# Side-chain replacements in a minibinder against 2-amino-4-hydroxy-6-hydroxymethyldihydropteridine pyrophosphokinase

The target was bacterial 2-amino-4-hydroxy-6-hydroxymethyldihydropteridine pyrophosphokinase.

Target sequence: MSAHRYLIALGSNMRVPRIGGPRAVLRAAIDHIAAKGIAVDEVARIVTSAPVGPSQRRYANSAALVTSDLRPEAMLREMQAIERAFGRRRRGQRWRARPLDIDLILWSGVDFVSDRLAIPHPAFRIRPFVLGPAAEIAPLWRDPSTGLTLRQLSTRLTAPRPLPRARNTNRVNSARGPLAQSVEQLTFNQ

Starting binder sequence: ELSPFLRKRAKENVESFLFVEKGIRPEEIKDRENRKIFDRLYKIGYKLLKEGFTFRKIMLYFKKLM

A model of the two together, with the target as the first chain:
């Protein structure tokens, strides 16, 4: 039987009764994946983001390397079945919030596109909560779309960017007239 | 109920291209010139995605446009 390797991303920001908070939800999701007979080869550390917005809920994120005979659409169906098993929760005004998200990020078969699935996942390169965990467990896996490794992508995404604040004041360099206040940018550039 | 999935993916394809190839982060797309580039690439990328093109092929096409 042909073995396929997948990099998947997992995320949660909600408590699930009888399981626990977001970290516990991710651990239970890994157990559910294994229970389906999908080999779990590596699991990244669970990282927690700071709360944002009015919900004040923290996100927990992780990634895993898995091996299976399942081809992409069958793997998607199994991951969606796990998401459904964790239920849906009312979150503010939305009934469609899910306590668990699982995304297929990369596949050993390289590319796959259908009406319901795109691998490589098109957004992973701009999501530090995906790239960080992914680069931890598969740093040398090359993104077939860019030719860059996950480590290279993660480093580029998290690298500090110089801002034109003090060096481009409107007096000396005059980058731009109405914007006079390098000081306001310093609060975000630390 | 057409294809919110494809619309979301088309947006993400352009954002990923602009970041990887031009160093433009998603929050910088608010800039007027970056918005014009985004909108042009989005329309083209959406059509290509509907035709089944992979992101790799779409990126090559975007490179030719820019």
């Amino acid at each position: 039987m042909s073995a396929h390797r997948y990099l998947i991303a997992l995320g949660s920001n909600m408590r699930v009764p009888r399981i626990g908070g977001p970290r516990a939800v991710l651990r239970a999701a890994i157990d559910h994946i294994a229970a389906k007979g999908i080999a779990v080869d590596e699991v990244a550390r669970i990282v927690t983001s700071a709360p944002v917005g009015p919900s004040q809920r923290r996100y927990a994120n992780s990634a895993a390397l898995v091996t299976s005979d399942l081809r992409p659409e069958a793997m998607l169906r199994e991951m969606q079945a796990i998401e459904r098993a964790f239920g849906r929760r009312r979150r503010g005004q939305r009934w469609r919030a899910r306590p668990l998200d699982i995304d297929l990020i990369l596949w050993s078969g390289v590319d796959f596109v259908s009406d319901r699935l795109a691998i490589p996942h098109p957004a992973f390169r701009i999501r530090p909560f995906v790239l960080g965990p992914a680069a931890e467990i598969a740093p040398l896996w090359r993104d077939p779309s860019t030719g860059l490794t996950l480590r290279q992508l993660s480093t580029r995404l998290t690298a500090p960017r110089p801002l034109p604040r003090a060096r481009n004041t409107n007096r000396v360099n005059s980058a731009r007239g109405p914007l006079a206040q390098s000081v306001e940018q310093l609060t975000f550039n630390q | 109920e057409l294809s919110p999935f494809l619309r979301k993916r088309a947006k993400e394809n352009v954002e990923s291209f602009l970041f990887v190839e031009k160093g433009i982060r998603p929050e910088e797309i608010k800039d007027r010139e970056n918005r014009k580039i985004f909108d042009r690439l989005y329309k083209i990328g959406y059509k290509l995605l509907k035709e089944g093109f992979t992101f790799r092929k779409i990126m090559l096409y975007f490179k030719k446009l820019m």

All structures and outcomes described here were predicted by computation, and none was measured in a laboratory.

## Round 1: Phe5 to Asp, Glu12 to Tyr and Met59 to Ser

Changing the binder's Phe5 to Asp, Glu12 to Tyr and Met59 to Ser gave a design that ranked far better and became the incumbent, the basis for further replacements. The starting binder had no reliable placement on the target. Now Tyr12, in helix 1, lay against target Pro122 and Ala123 and hydrogen-bonded to Arg127, while Asp5 and Ser59 made no lasting contact. An aromatic ring suits such a small nonpolar patch, but the gain could not be assigned to any one replacement.

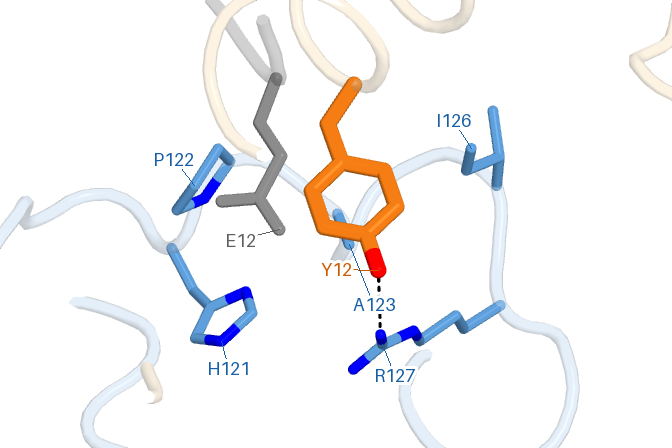
Glu12 to Tyr beside target Pro122, Ala123 and Arg127, with the old side chain gray, the new one orange and target residues blue. Here and below, any dashes link polar atoms that lie close in one sampled model; the text goes by what most predictions agree on, which may be fewer bonds.

## Round 2: Thr54 to Glu and Met66 to Ala

With Thr54 to Glu and Met66 to Ala, the binder ranked far worse. Loop residue Thr54 had only grazed target Asp111 and Val113, Met66 had no regular partner, and the variant could not be placed reliably. A new carboxylate near Asp111 may have been repelled, although neither replacement was tested alone.

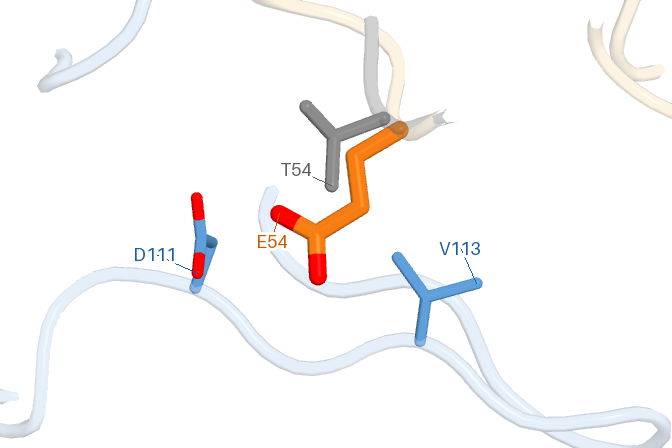
Thr54 to Glu, overlaid on the earlier pose near target Asp111 and Val113.

## Round 3: Arg9 to Leu and Phe19 to Asn

Arg9 to Leu and Phe19 to Asn, both in binder helix 1, together ranked far worse. Arg9 had hydrogen-bonded to the backbone of target Ser114 and Asp115 and touched Ala118, while Phe19 had rested on target Ile126, Arg156 and Leu157. Leucine's side chain cannot donate hydrogen bonds, and asparagine offers little nonpolar surface, so either could explain why no dependable complex emerged.

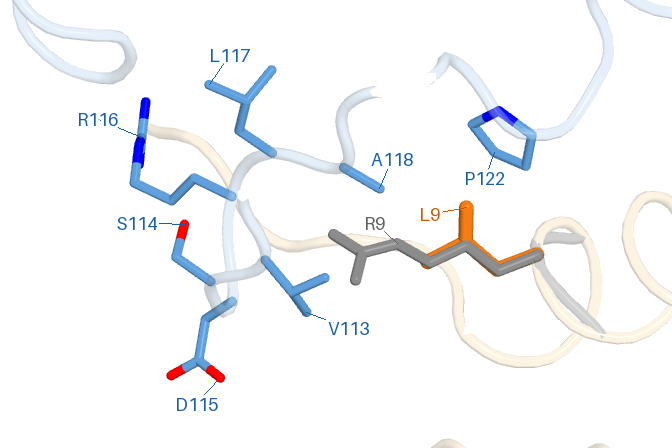
Arg9 to Leu, overlaid on the earlier pose near target Ser114, Asp115 and Ala118.

## Round 4: Arg25 to Thr

The single replacement Arg25 to Thr ranked far worse. From a binder loop, Arg25 had hydrogen-bonded to the backbone of target Ala159 and lain against Arg161 despite their shared positive charge. Threonine removed that repulsion, yet the binder's position became uncertain, suggesting that arginine's reach and hydrogen bonding outweighed the electrostatic cost.

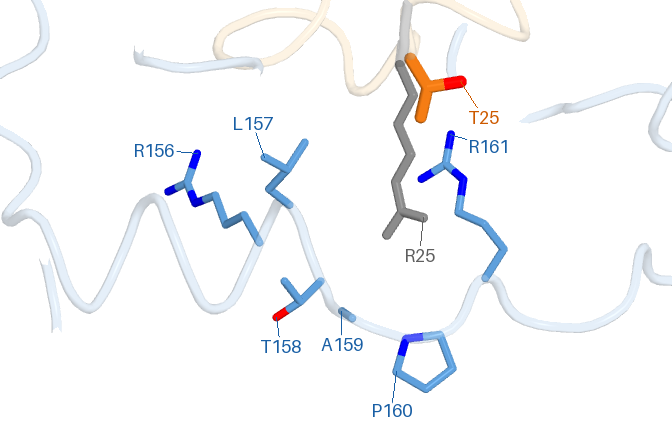
Arg25 to Thr, overlaid on the earlier pose near target Ala159 and Arg161.

## Round 5: Gly23 to Ala

Changing Gly23 to Ala made the design rank far worse. The backbone of this binder glycine had hydrogen-bonded to target Arg161, whereas the variant had no well-defined pose. Alanine has the same backbone groups, so the cause may have been a loop conformation that glycine adopts more easily.

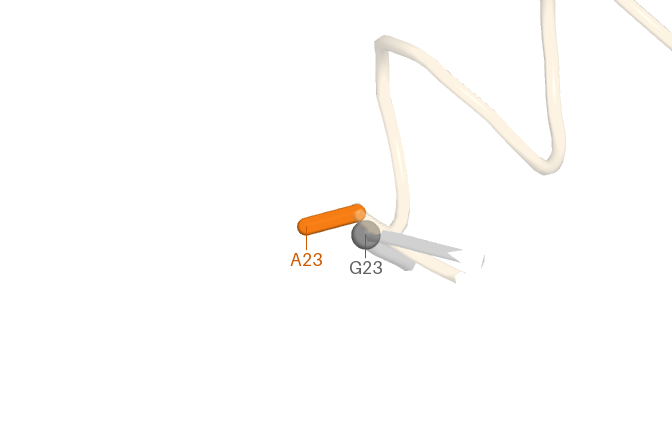
Gly23 to Ala, overlaid on the earlier pose, with no target residue near enough to draw.

## Round 6: Phe19 to Tyr and Arg25 to Gln

The pairing of Phe19 to Tyr with Arg25 to Gln ranked far worse and yielded no trustworthy complex. Tyrosine added a hydroxyl to a ring that had faced target Ile126 and Leu157, and glutamine shortened the side chain that had reached target Ala159. Given round 4, losing Arg25 may have been enough, leaving the effect of tyrosine unknown.

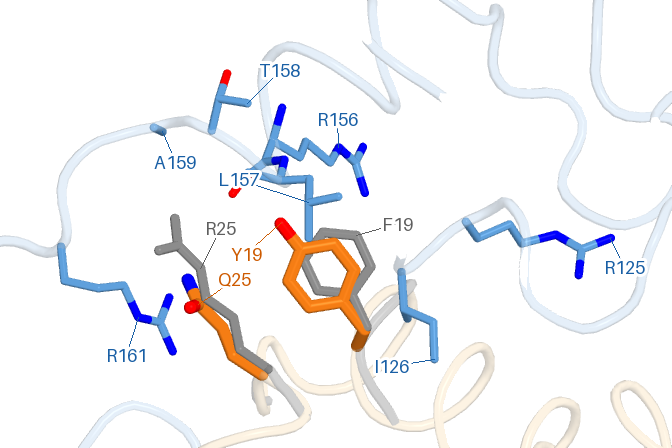
Phe19 to Tyr and Arg25 to Gln, overlaid on the earlier pose near target Ile126, Leu157 and Arg161.

## Round 7: Tyr12 to Glu, Val20 to Phe and Arg25 to Thr

A variant carrying Tyr12 to Glu, Val20 to Phe and Arg25 to Thr ranked far worse, with its placement unresolved. It gave up the ring on target Pro122 and added bulk where binder Val20 had met target Thr146. Since Arg25 to Thr had been damaging alone, the result said little about the other replacements.

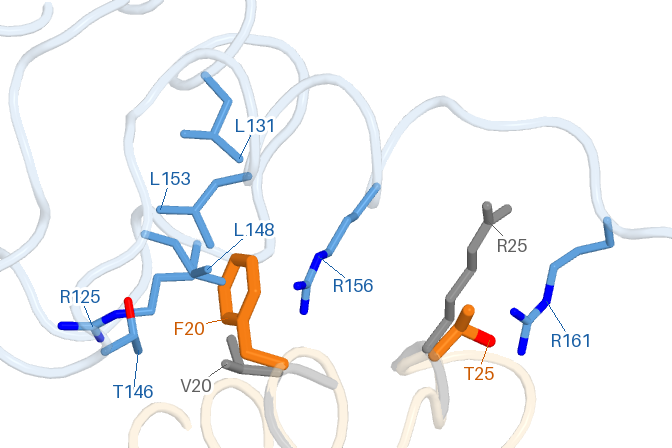
Val20 to Phe and Arg25 to Thr, overlaid on the earlier pose near target Thr146, Leu153 and Arg161.

## Round 8: Asp5 to Tyr

Asp5 to Tyr left the ranking essentially unchanged and was not kept. Where aspartate had no persistent partner, tyrosine leaned on target Asp115 and Arg116 and hydrogen-bonded to the latter's backbone. As the pose shifted, binder Leu2 met target Asp115, but binder Arg9 lost its bond to that residue. The gains and the loss may have cancelled.

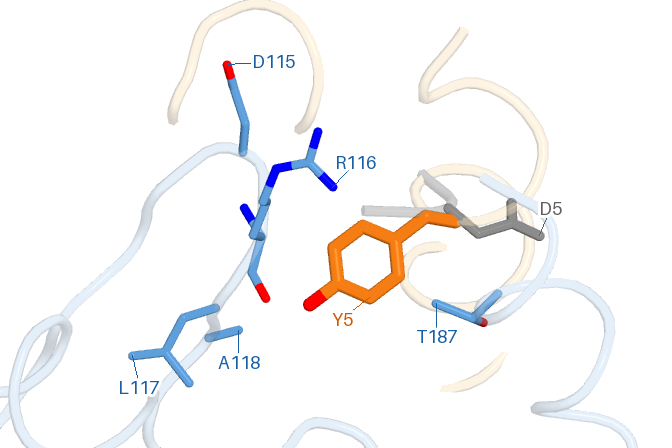
Asp5 to Tyr near target Asp115 and Arg116, with the old binder overlaid on the new pose.

## Round 9: Lys22 to Ile and Glu33 to Leu

After Lys22 to Ile and Glu33 to Leu, the design ranked far worse and lacked a credible pose. Binder Lys22 had made no consistent contact, and Glu33, in helix 3, had touched target Pro178. Both replacements exchanged charge for hydrophobic surface, but these sparse contacts did not explain the drop.

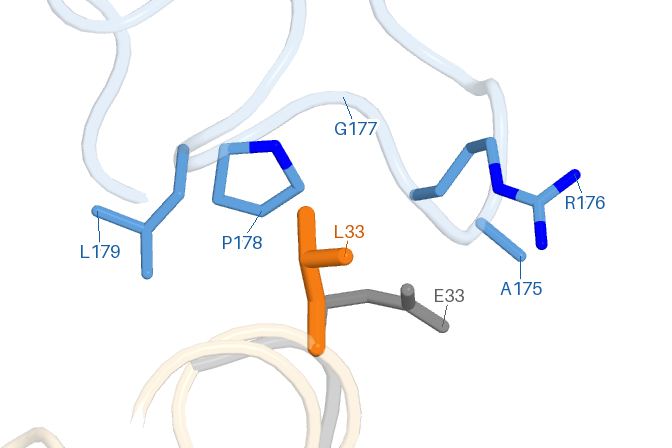
Glu33 to Leu, overlaid on the earlier pose near target Pro178.

## Round 10: Ser16 to Gln and Glu28 to Tyr

Ser16 to Gln combined with Glu28 to Tyr ranked far worse. Binder Ser16 had hydrogen-bonded to the backbone of target Pro122 and sat against Arg125, while Glu28, in binder helix 2, had formed a salt bridge with target Arg161. No clear arrangement replaced these contacts. Glutamine may have been too long for the serine's site, and tyrosine could not preserve the charge pair.

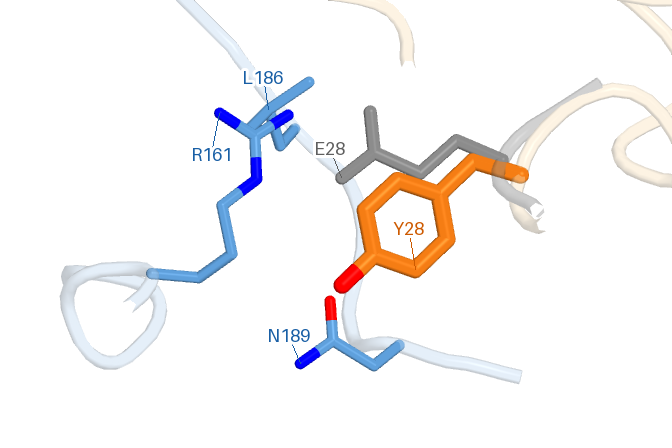
Glu28 to Tyr, overlaid on the earlier pose near target Arg161.

## Round 11: Arg25 to Asp and Arg56 to Leu

With Arg25 to Asp and Arg56 to Leu, the binder ranked far worse and could not be positioned with confidence. Arg56, in helix 4, had formed a salt bridge with target Asp111 and touched Ser145. Losing that charge pair plausibly hurt, but its effect could not be separated from the loss of Arg25 and its bond to the target backbone.

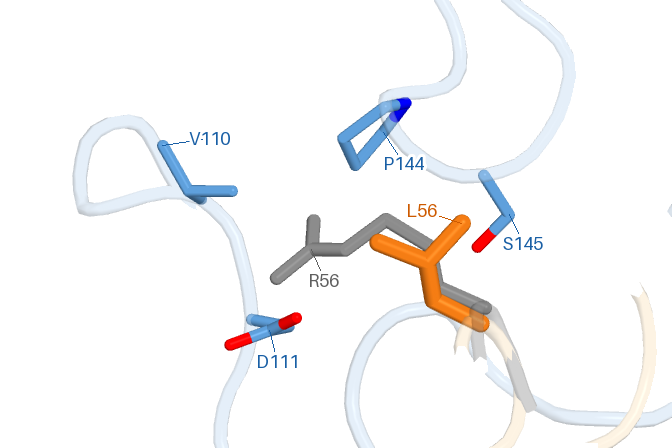
Arg56 to Leu, overlaid on the earlier pose near target Asp111 and Ser145.

## Round 12: Glu1 to Leu and Tyr12 to Glu

Glu1 to Leu together with Tyr12 to Glu ranked far worse. The backbone of binder Glu1 had hydrogen-bonded to target Asp103, whereas leucine found no stable partner. Binder Glu12 stayed against target Pro122 and Ala123 and formed a salt bridge with Arg127. However, the shifted pose brought binder Lys8 near that same positive residue and broke the bond from binder Arg9 to target Asp115. These costs may have outweighed the new salt bridge.

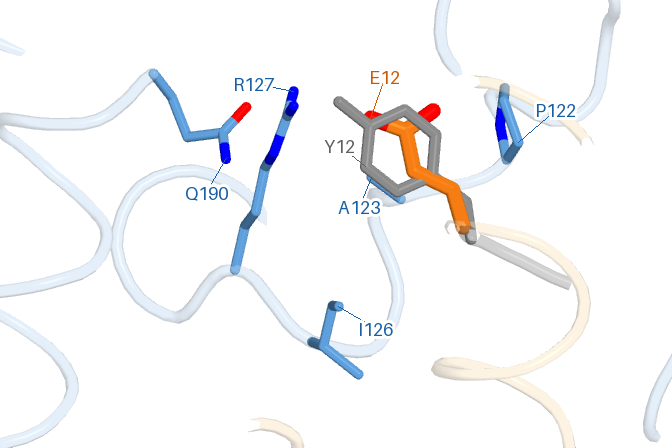
Tyr12 to Glu beside target Pro122, Ala123 and Arg127.

## Round 13: Arg32 to Lys and Phe55 to Ile

The design with Arg32 to Lys and Phe55 to Ile ranked better and became the incumbent. Neither residue at binder position 32 engaged the target steadily. In helix 4, Phe55 had lain against target Arg125 and Ser145, whereas the smaller isoleucine met Pro122, a suitable nonpolar partner.

The binder also moved, so that its Glu1 formed a salt bridge with target Arg98, its Arg9 reached Pro122 and its Asn13 hydrogen-bonded to Arg125. Its Gly23 and Arg25 lost their bonds to target Arg161 and Ala159, respectively. Ile55 may have allowed this reseating, but it was not tested apart from Lys32.

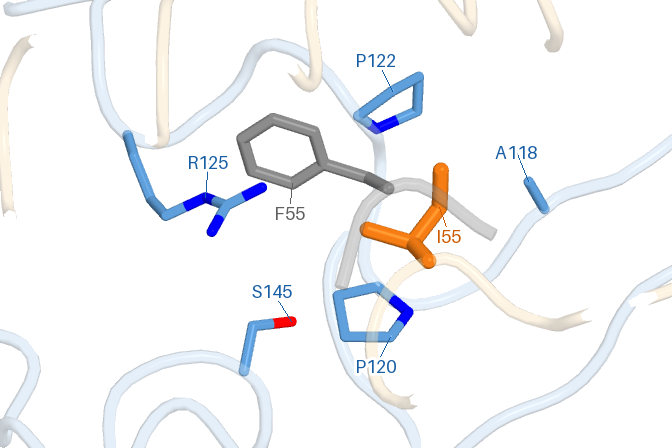
Phe55 to Ile among target Pro122, Arg125 and Ser145.

## Round 14: Ser59 to Tyr

Ser59 to Tyr ranked better and was carried forward. In the incumbent, binder Ser59 had come to touch target Ser145, and the larger tyrosine extended this contact to Thr146. The pose adjusted too: binder Glu1 gained a backbone-to-backbone hydrogen bond with target Ile102 and traded target Arg98 for Arg127 as its salt-bridge partner. Binder Leu2 reached target Leu104, while binder Asn13 released target Arg125. The benefit could have come from the ring's broader coverage, the repositioned N-terminus or both.

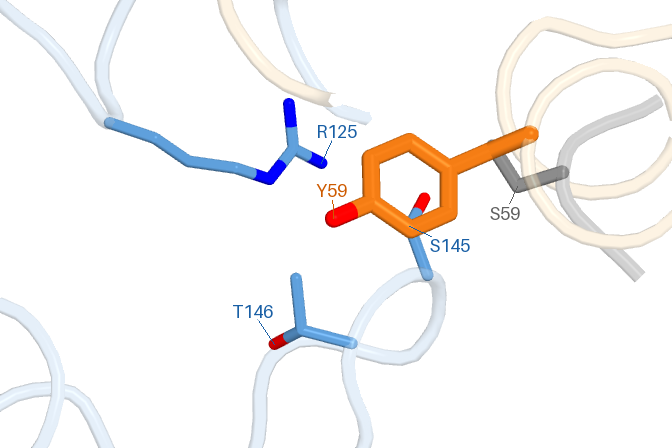
Ser59 to Tyr beside target Arg125, Ser145 and Thr146.

## Round 15: Asn13 to His

On its own, Asn13 to His ranked far worse. Both side chains merely brushed target Pro122, so the local contacts offered no explanation. The binder shifted, however, and its Glu1 lost backbone hydrogen bonds to target Ile102, Asp103 and His121, although this need not have caused the decline.

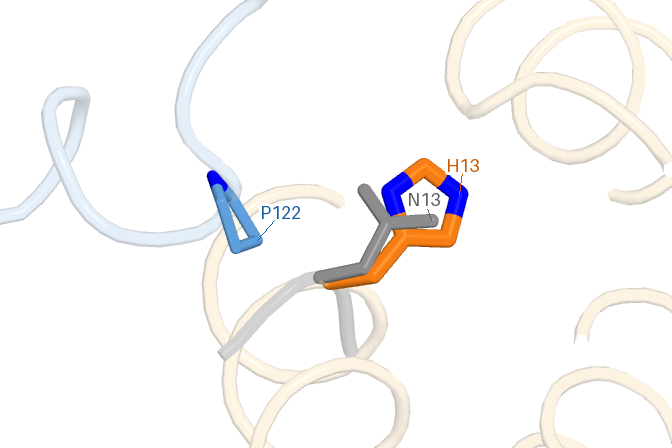
Asn13 to His beside target Pro122.

## Round 16: Gly23 to Arg, Arg25 to Glu and Arg56 to His

Combining Gly23 to Arg, Arg25 to Glu and Arg56 to His produced a design that ranked far worse and had no convincing pose. In the incumbent, Gly23 had skimmed target Arg161, Arg25 had bonded to the backbone of target Leu157, and Arg56 had paired with target Asp111 and touched Pro144. Reduced loop flexibility, a missing hydrogen-bond donor and a mostly neutral histidine could each have contributed.

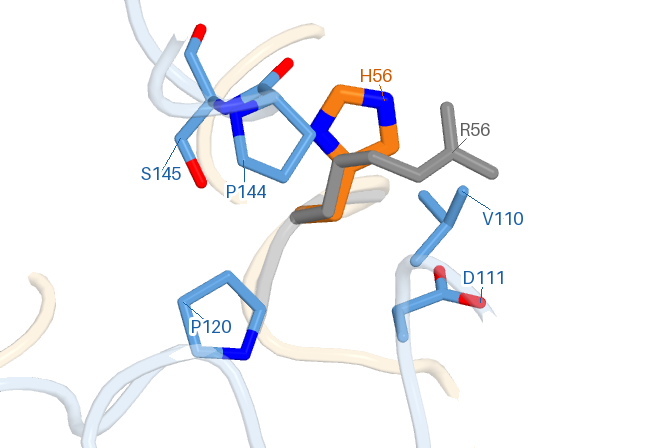
Arg56 to His, overlaid on the earlier pose near target Asp111 and Pro144.

## Round 17: Tyr12 to Glu and Asn13 to His

Tyr12 to Glu with Asn13 to His ranked about level with the incumbent, which was retained. Like tyrosine, Glu12 rested on target Pro122 and Ala123, and it added a salt bridge with Arg127, while His13 still hardly reached Pro122. In the altered pose, binder Thr54 met target Phe112 and binder Lys8 approached the like-charged target Arg127.

Binder Glu1 lost the same bonds as in round 15, so their loss alone did not dictate the ranking. Glu12 evidently offset the cost of His13, perhaps through its salt bridge.

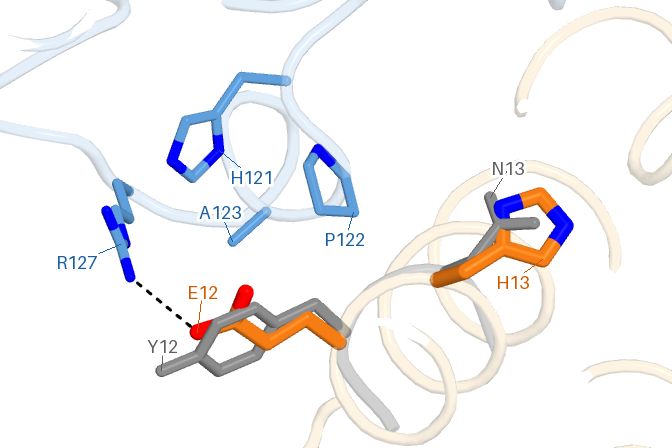
Tyr12 to Glu and Asn13 to His near target Pro122, Ala123 and Arg127, with the old binder overlaid on the new pose.

## Round 18: Arg25 to Pro

Changing Arg25 to Pro ranked far worse. The binder's arginine had hydrogen-bonded to the backbone of target Leu157, and without it no reliable complex was predicted. Proline restricts the backbone and, like the other replacements tried here, lacks the long, positively charged side chain that this position appeared to need.

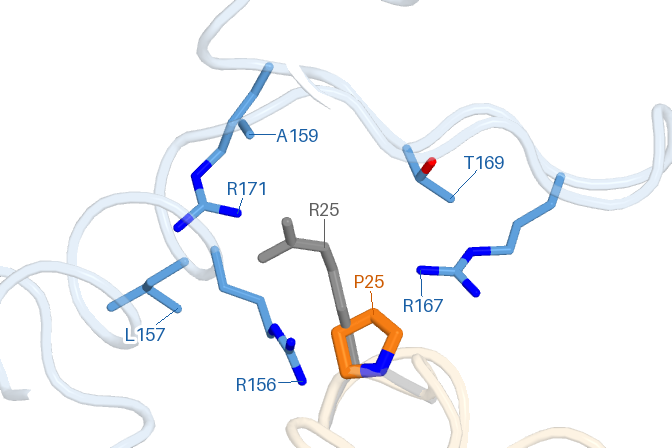
Arg25 to Pro, overlaid on the earlier pose near target Arg156, Leu157 and Ala159.

## The resulting design and the target's preferences

The best design was that of round 14, which ranked far better than the start and had a confidently predicted interface. Its net replacements were Phe5 to Asp, Glu12 to Tyr, Arg32 to Lys, Phe55 to Ile and Met59 to Tyr.

Final binder sequence: ELSPDLRKRAKYNVESFLFVEKGIRPEEIKDKENRKIFDRLYKIGYKLLKEGFTIRKIYLYFKKLM

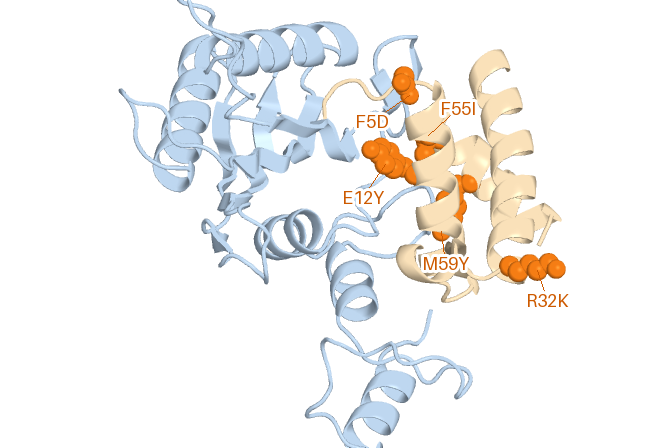
The final complex, with the target pale blue, the binder pale orange and side chains that differ from the start as orange spheres.

Along binder helix 1, the predictions favored hydrogen bonds to the target backbone interspersed with nonpolar packing. The long Arg9 bonded to target Ser114 and Asp115, and the small Ser16 to target Pro122. Phe19 covered target Ile126, Arg156 and Leu157, and Val20 met target Arg125, Thr146 and Leu153. These binder residues were only replaced in combinations, so their individual importance remained inferred. Position 12 suited a side chain lying across target Pro122 and Ala123, either tyrosine or, alongside His13, glutamate.

In helix 4, the favored design set the aliphatic Ile55 on target Pro122, the positive Arg56 and neutral Thr54 beside target Asp111, and Tyr59 over target Ser145 and Thr146. Tyrosine's advantage over serine there was shown by a single replacement. At the N-terminus, binder Glu1 bonded to a target strand, and Leu2 nestled among residues including target Leu76, Met79, Ile102 and Leu104.

Single replacements argued most clearly for keeping the binder's flexible Gly23 and long, cationic Arg25, and against introducing His13 alone. More tentatively, the predictions disfavored an acidic side chain near target Asp111 and the exchange of charged binder residues for hydrophobic ones.